The starting design was an 87-residue minibinder that lay against cuticular glutathione peroxidase from Wuchereria bancrofti, mainly through its fourth helix, with support from its third. All structures and binding effects described here were predicted by a model, and experiments might show something different.

Target sequence: QLGPKIGKQFLKPKQCEITNQTVYDFHAQMLNGAQRSLTEYRNKVLLIVNVATYCAYTMQYRDFNPILGSNSNGTLNILGFPCNQFYLQEPAENHELLNGLKYVRPGHGWEPHKNMHIFGKLEVNGENDHPLYKFLKERCPPTVPVIGKRHQLIYDPIGTNDVIWNFEKFLVDKKGRPRYRFHPENWVQGTAVKPYIDELEREI

Starting binder sequence: MSKEEKVLKELEENKDKLNAKELEKKLKELYKIGKKELPDQADELKEIFDGLLSEVKKKGPTDLDEAYLAVKYFAIYIIQETKQKKL

In silico complex, binder last:
Amino acid sequence: QLGPKIGKQFLKPKQCEITNQTVYDFHAQMLNGAQRSLTEYRNKVLLIVNVATYCAYTMQYRDFNPILGSNSNGTLNILGFPCNQFYLQEPAENHELLNGLKYVRPGHGWEPHKNMHIFGKLEVNGENDHPLYKFLKERCPPTVPVIGKRHQLIYDPIGTNDVIWNFEKFLVDKKGRPRYRFHPENWVQGTAVKPYIDELEREI
Amino acid sequence: MSKEEKVLKELEENKDKLNAKELEKKLKELYKIGKKELPDQADELKEIFDGLLSEVKKKGPTDLDEAYLAVKYFAIYIIQETKQKKL
């Protein structure tokens, strides 16, 4: 029943609990296999998104480059983490992932903006969830009270604070602290997230 | 076993043997298959197909790898969307 009325209910992000821990304590694999420390993104507002190529929400990729382009005087960087745990919608190996985006969805020769960083595939939920996502979920309450349909969730165990689907987002301030968590449908071509990006850009 | 999986297998087995015209033909064959298998996605299927056809025609003569990839990923799209409808 939340689907048709999602615009109203899902336009309110969840506020995260701020602690002294930051995303800078973590590393993530890049598409080429090399590990990257998130200290590379110090002093930047970060939008962290788990992504998939064969999802209806993949059209949100079309919004990432314009949002980054319009943030030319700011610090925004988007970190995309491919994940196959929701209905197997990211089956590609890391070396094939950018081709799916280029040719299929969003297609039309799509390439990431210089401040859009797509990482290697990882798990966001279950026994082997990546430490970054374990941290994000611990800081930020879930956006909805229902975890979803079991057969669509390709992981075990099921956690009460799990990422609920592809394109869930965490907004991180310039000190590396998670601040807001957005449901995948709380997007509206980025306009739902932009006021919060602007808020964090104004902070020291 | 599916028609789209057979096309993908043929593409991969003959990667170095197909010219730009043959790749264009495979792309059109995949579009026919996709229209039949994914009728509820006709608008998206056409949007993807039109873009890929344009790329194959423009780049195929000078970059067969680009043309091959365009056809390969169209096949993969049809395979993945068809699987999802069966789940």

Binder Leu52, Glu66, Leu69 and Ala70 gathered around target Tyr103, while the far end of helix 4 reached target Tyr54 and the loop from Tyr87 to Pro91. Salt bridges tied binder Glu44 and Glu81 to target Arg105, and binder Lys72 to target Glu96. Each variant was made from and compared with the best design so far, called the template.

Changing Tyr73 to Lys, in helix 4, was predicted to improve binding. The tyrosine had rested on target Glu96, Asn99, Gly100 and Tyr103. Lysine stayed against Glu96 and Gly100, formed a salt bridge with Glu96, and hydrogen-bonded through its backbone to target Tyr54. Either the complementary charge or the removal of a bulky ring could explain the gain. This variant became the template.

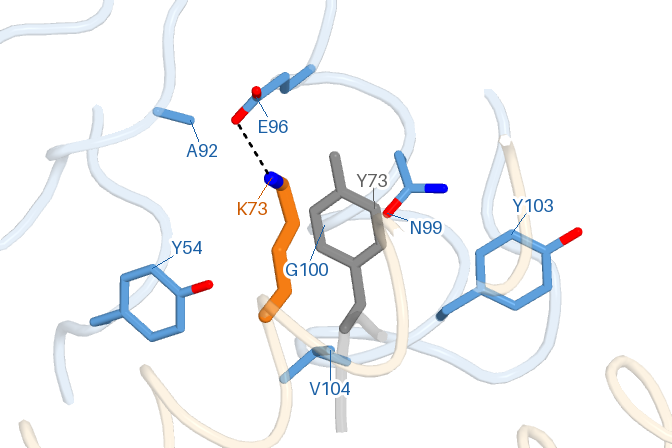
Tyr73 to Lys, with the old side chain gray, the new one orange, and target residues including Tyr54, Glu96 and Gly100 blue. Throughout, dashed lines are the polar contacts of just the one model drawn; the text goes by what most predictions agree on, which may be fewer bonds.

Lys73 to Ser together with Leu87 to Ile ranked about level with the template. Serine only grazed the target and gave up the salt bridge, although binder Lys72 now leaned on target Glu96. At the binder's tip, isoleucine lost leucine's contact with target Tyr87. The charge at position 73 therefore seemed dispensable. Neither substitution was kept.

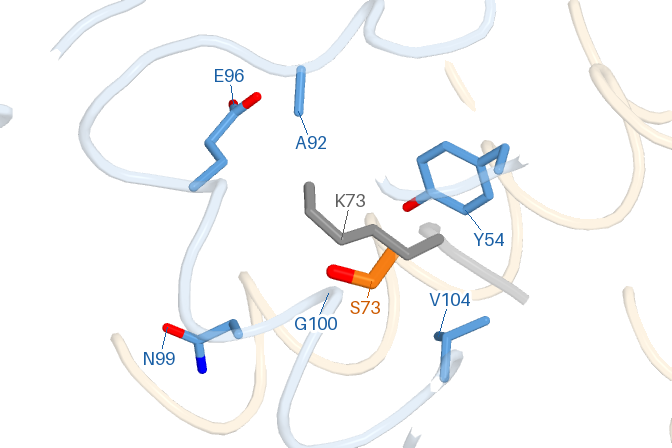
Lys73 to Ser beside target Tyr54, Glu96 and Gly100.

A variant combining Glu37 to Leu, Lys73 to Phe, Glu81 to Met and Lys83 to Glu underperformed in silico. Phenylalanine lay on target Ala92, Glu96 and Gly100 without the polar bonds of Lys73. Met81 touched target Tyr54 but could not replace the salt bridge to Arg105, and Glu83 had little contact with target Tyr87. Position 37, in helix 2, stayed off the interface. The ring and the lost charge pairs were both plausible causes, and the template stood.

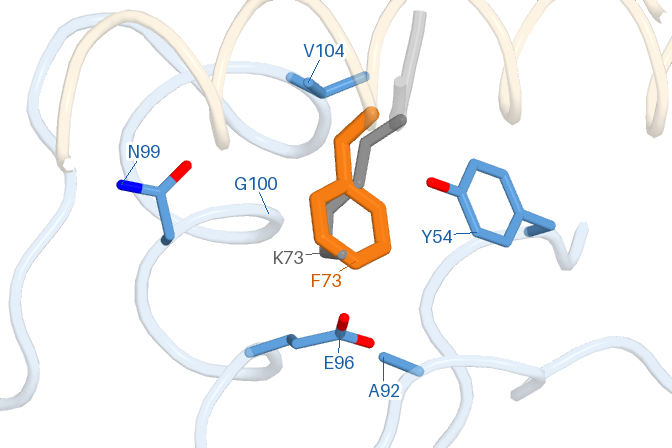
Lys73 to Phe near target Ala92, Glu96 and Gly100.

On its own, Gln80 to Val in helix 4 was predicted to impair binding and was not adopted. Both side chains touched target Tyr54, but valine could not make glutamine's hydrogen bond to the backbone of target Leu88. Binder Gln84 also lost its bond to the target Tyr54 backbone, suggesting that polar contacts had been given up for little in return.

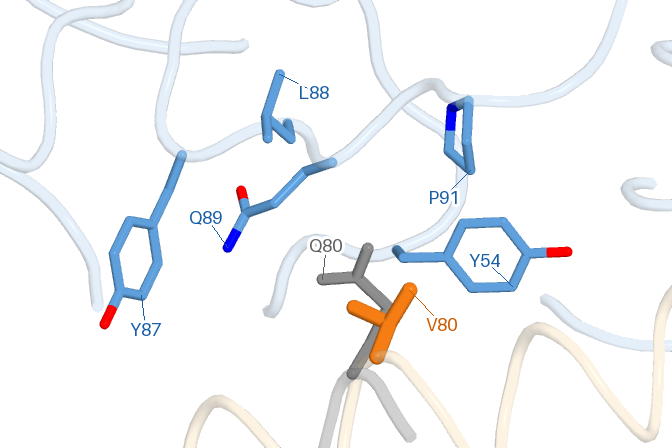
Gln80 to Val with target Tyr54, Leu88 and Pro91.

Pairing Gly51 to Phe with Lys73 to Ala gave a variant that ranked higher. Glycine in helix 3 had made no lasting contact, whereas phenylalanine reached target Tyr103, His108 and Gly109. Alanine lost the salt bridge and only brushed the target. Burial of the new ring against two aromatic side chains was the likelier source of the gain, though it was not tested separately. Both substitutions were carried forward.

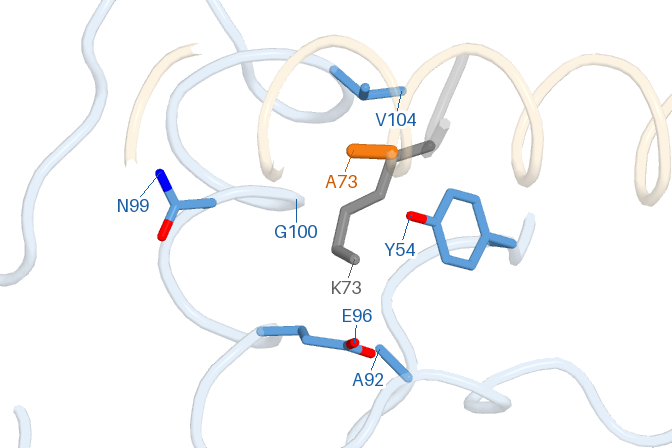
Lys73 to Ala facing target Tyr54, Gly100 and Val104.

Ile76 to Tyr with Gln80 to Val was predicted to be slightly helpful. Ile76, in helix 4, had touched only target Tyr54. Tyrosine also covered target Pro91, Ala92 and Glu96, and hydrogen-bonded to Glu96. Val80 again lacked the bond to target Leu88, but now met Gln89 and Pro91 as well as Tyr54. The tyrosine may have offset valine's cost or helped it fit. The pair entered the template.

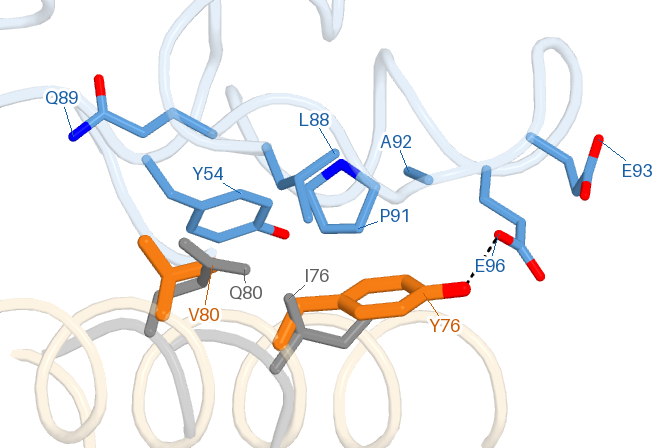
Ile76 to Tyr and Gln80 to Val among target Tyr54, Gln89, Pro91 and Glu96.

Near the binder's C terminus, Lys83 to Arg and Leu87 to Gln together slightly outperformed the template in silico. Lys83 had only skimmed target Tyr87, while arginine settled against target Leu88. Binder Gln87 kept leucine's contact with target Tyr87, and binder Gln84 picked up target Gln1. The added packing at this edge may account for the small gain, and both substitutions were retained.

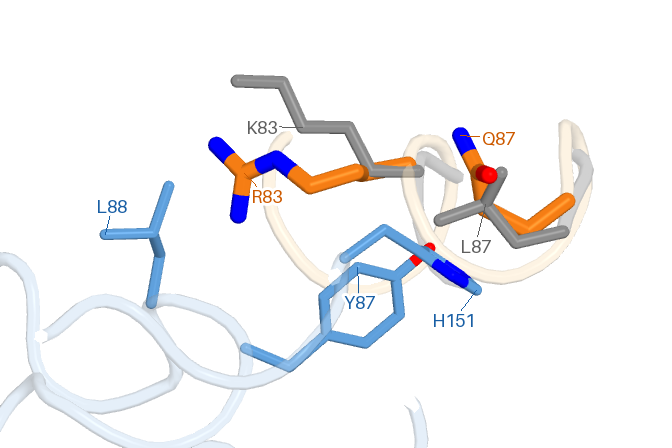
Lys83 to Arg and Leu87 to Gln near target Tyr87, Leu88 and His151.

Leu69 to Lys plus Tyr76 to Lys was predicted to be harmless, though without benefit. Lys69, in helix 4, stayed on target Asn99 and traded packing on Glu96 for a hydrogen bond to the target His95 backbone. Lys76 still touched target Tyr54 and Pro91, and replaced the hydrogen bond to Glu96 with a salt bridge. The new polar bonds apparently balanced the lost packing. The template was unchanged.

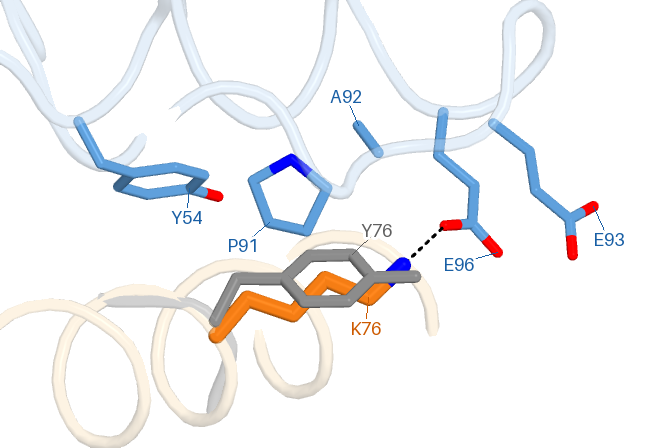
Tyr76 to Lys beside target Tyr54, Pro91 and Glu96.

The combination of Ala73 to Tyr, Tyr76 to Lys, Arg83 to Lys and Gln87 to Ile ranked lower. Tyr73 regained its original contacts but lost the backbone hydrogen bond that Ala73 by then made to target Tyr54. Lys76 held only a salt bridge to target Glu96, Lys83 let go of target Leu88, and Ile87 remained on target Tyr87. In helix 3, Ile48 and Phe51 lost target Val104 and Tyr103, respectively. A ring at position 73 may have crowded its neighbours away, but the four effects could not be separated. None was kept.

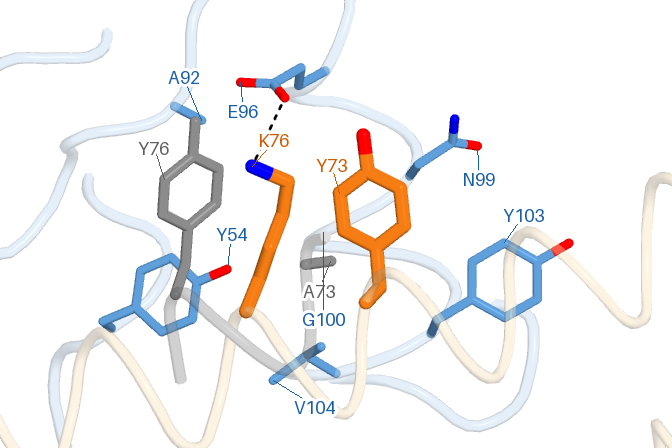
Ala73 to Tyr and Tyr76 to Lys with target Tyr54, Glu96, Gly100 and Tyr103.

Phe51 to Met with Tyr76 to Val was predicted to be harmful and was set aside. Methionine touched the same target residues as the ring, Tyr103 and His108. Valine kept target Tyr54 and Pro91 but no longer reached Ala92 or Glu96, and binder Ala73 lost its backbone hydrogen bond. This pointed to the short side chain at position 76, without excluding a cost from methionine.

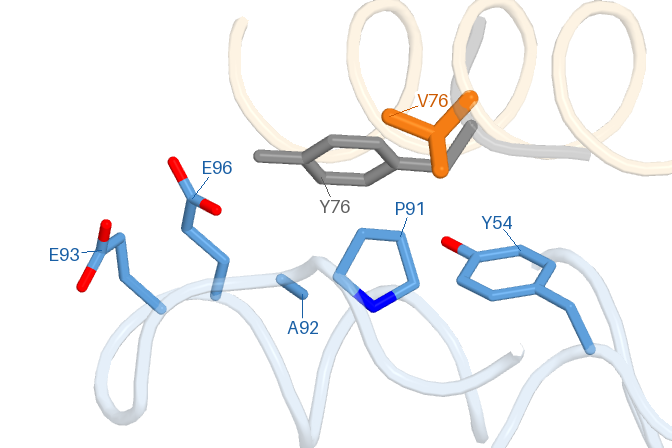
Tyr76 to Val near target Tyr54, Pro91, Ala92 and Glu96.

With Leu69 to His and Tyr76 to Trp, predicted binding hardly changed. Tryptophan lay on target Tyr54 and Pro91 but lost tyrosine's hydrogen bond to target Glu96, while His69 formed one to that same residue. One donor may have stood in for the other. The template kept Leu69 and Tyr76.

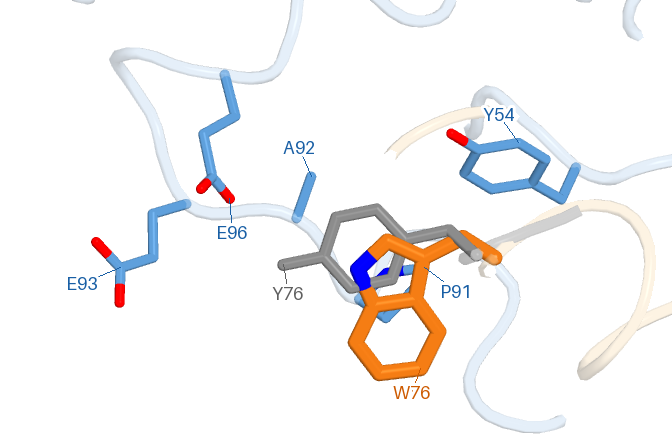
Tyr76 to Trp alongside target Tyr54, Pro91 and Glu96.

The single substitution Leu52 to Trp, in helix 3, performed about as well as the template in silico. Like leucine, tryptophan contacted only target Tyr103, so the larger side chain seemed to offer no advantage. It was not carried forward.

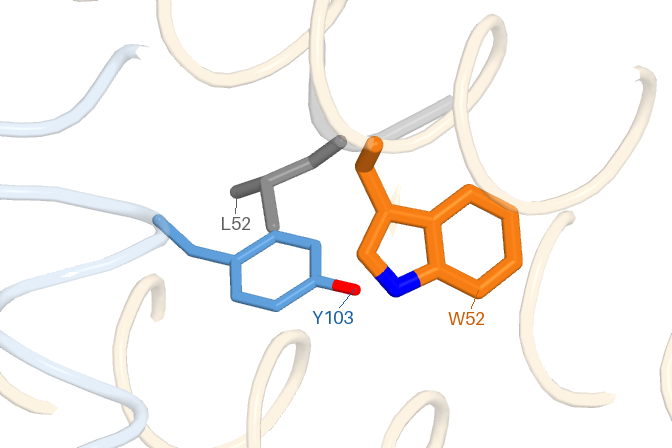
Leu52 to Trp next to target Tyr103.

A variant carrying Leu52 to Asn, Ala70 to Ile, Gln84 to Ile and Lys85 to Ala ranked slightly higher. Asn52 largely withdrew from target Tyr103, while Ile70 in helix 4 offered that ring more nonpolar surface than alanine had. Ile84 gave up a hydrogen bond to target Gln89 and sat against target Leu2 and Tyr87. Position 85 made no lasting contact either way. Target Lys102 lost both its salt bridge with binder Glu66 and a repulsive approach by binder Lys59. No single substitution could be credited, and all four joined the template.

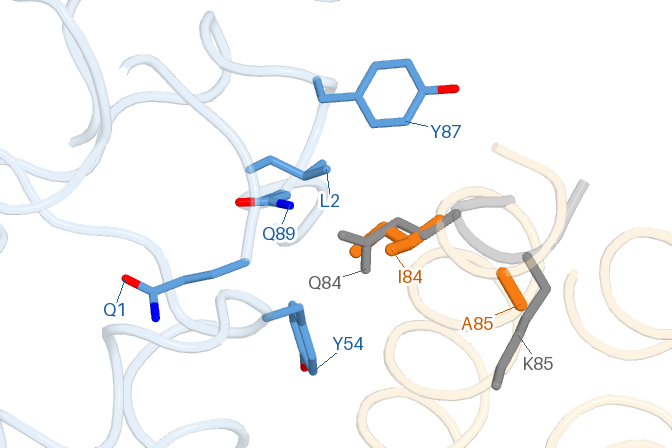
Gln84 to Ile and Lys85 to Ala with target Leu2, Tyr87 and Gln89.

Phe51 to His combined with Val80 to Gln underperformed in silico. Histidine still met target Tyr103 and His108, though with a smaller, more polar ring. Glutamine lost valine's contact with target Pro91 without recovering its earlier bond to Leu88, and binder Tyr76 no longer packed against target Glu96. Reduced nonpolar burial at either site could explain the drop. Phe51 and Val80 stayed.

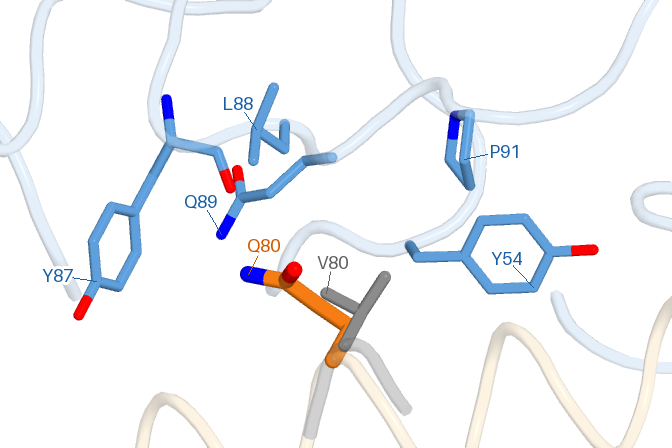
Val80 to Gln beside target Tyr54, Gln89 and Pro91.

Changing Asn52 to Ala was predicted to be neutral. Asparagine had only grazed target Tyr103 and Val104, and alanine made no consistent contact, again suggesting that little depended on this position. The template retained Asn52.

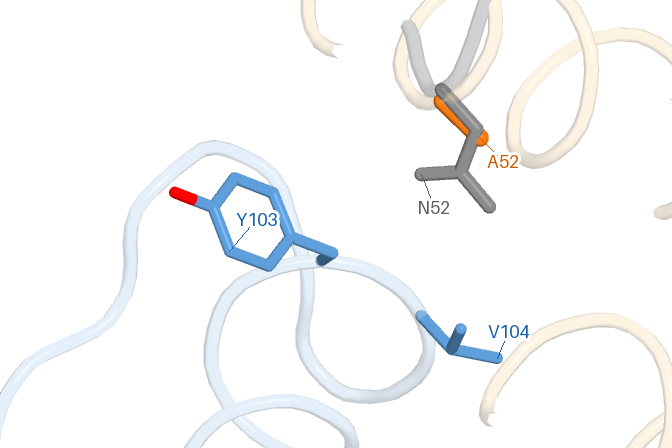
Asn52 to Ala near target Tyr103 and Val104.

Tyr76 to Ile with Arg83 to Lys was predicted to impair binding slightly. Isoleucine kept target Tyr54 and Pro91 but lost Ala92 and Glu96, and binder Val80 slipped off target Gln89 and Pro91. Lys83 left target Leu88 but hydrogen-bonded to the backbone of target Tyr87. The losses fitted the idea that Tyr76 helped seat Val80, and neither substitution was adopted.

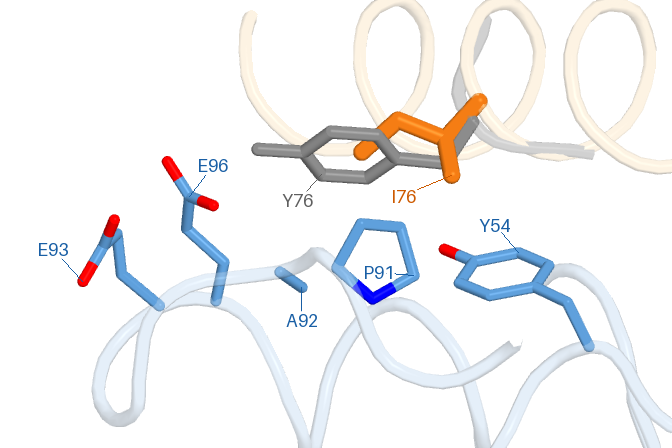
Tyr76 to Ile with target Tyr54, Pro91, Ala92 and Glu96.

The best design was thus the template carrying Phe51, Asn52, Ile70, Ala73, Tyr76, Val80, Arg83, Ile84, Ala85 and Gln87. It ranked far higher than the starting design, and its interface was predicted with confidence.

Final binder sequence: MSKEEKVLKELEENKDKLNAKELEKKLKELYKIGKKELPDQADELKEIFDFNLSEVKKKGPTDLDEAYLIVKAFAYYIIVETRIAKQ

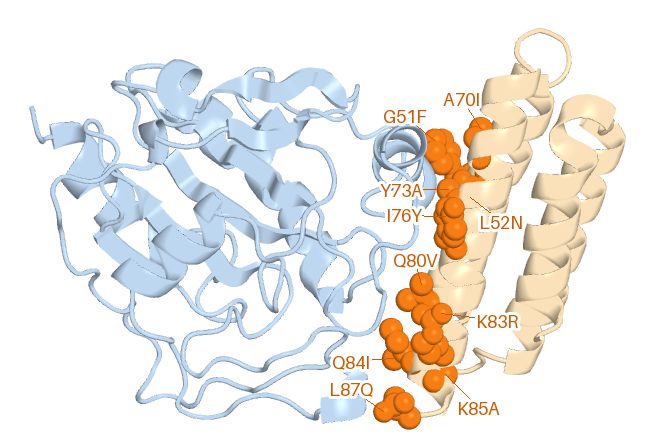
The final complex, with the target pale blue, the binder pale orange, and side chains that differ from the start shown as orange spheres.

Against this target, the predictions favored a binder that covered two patches. Around target Tyr103 and His108, they favored designs with phenylalanine at binder position 51, accompanied by nonpolar Ile48 and Ile70. Around target Tyr54, Pro91 and Glu96, they favored a side chain at position 76 that both packed and made a polar bond, as tyrosine did. Lysine and tryptophan were tolerated there alongside a polar residue at position 69. Valine at position 80 was favored only in the company of Tyr76, whereas glutamine did better beside Ile76.

Between the patches, position 73 accepted alanine, serine or lysine. Glu44 and Glu81 paired with target Arg105 and Lys72 with target Glu96, while Arg83, Ile84 and Gln87 surrounded target Tyr87. Position 52 tolerated very different sizes. Although most comparisons involved several substitutions, the predictions argued against an aromatic ring at position 73, a short branched side chain at 76, replacing Phe51 with methionine or histidine, and possibly giving up the negative charge at 81.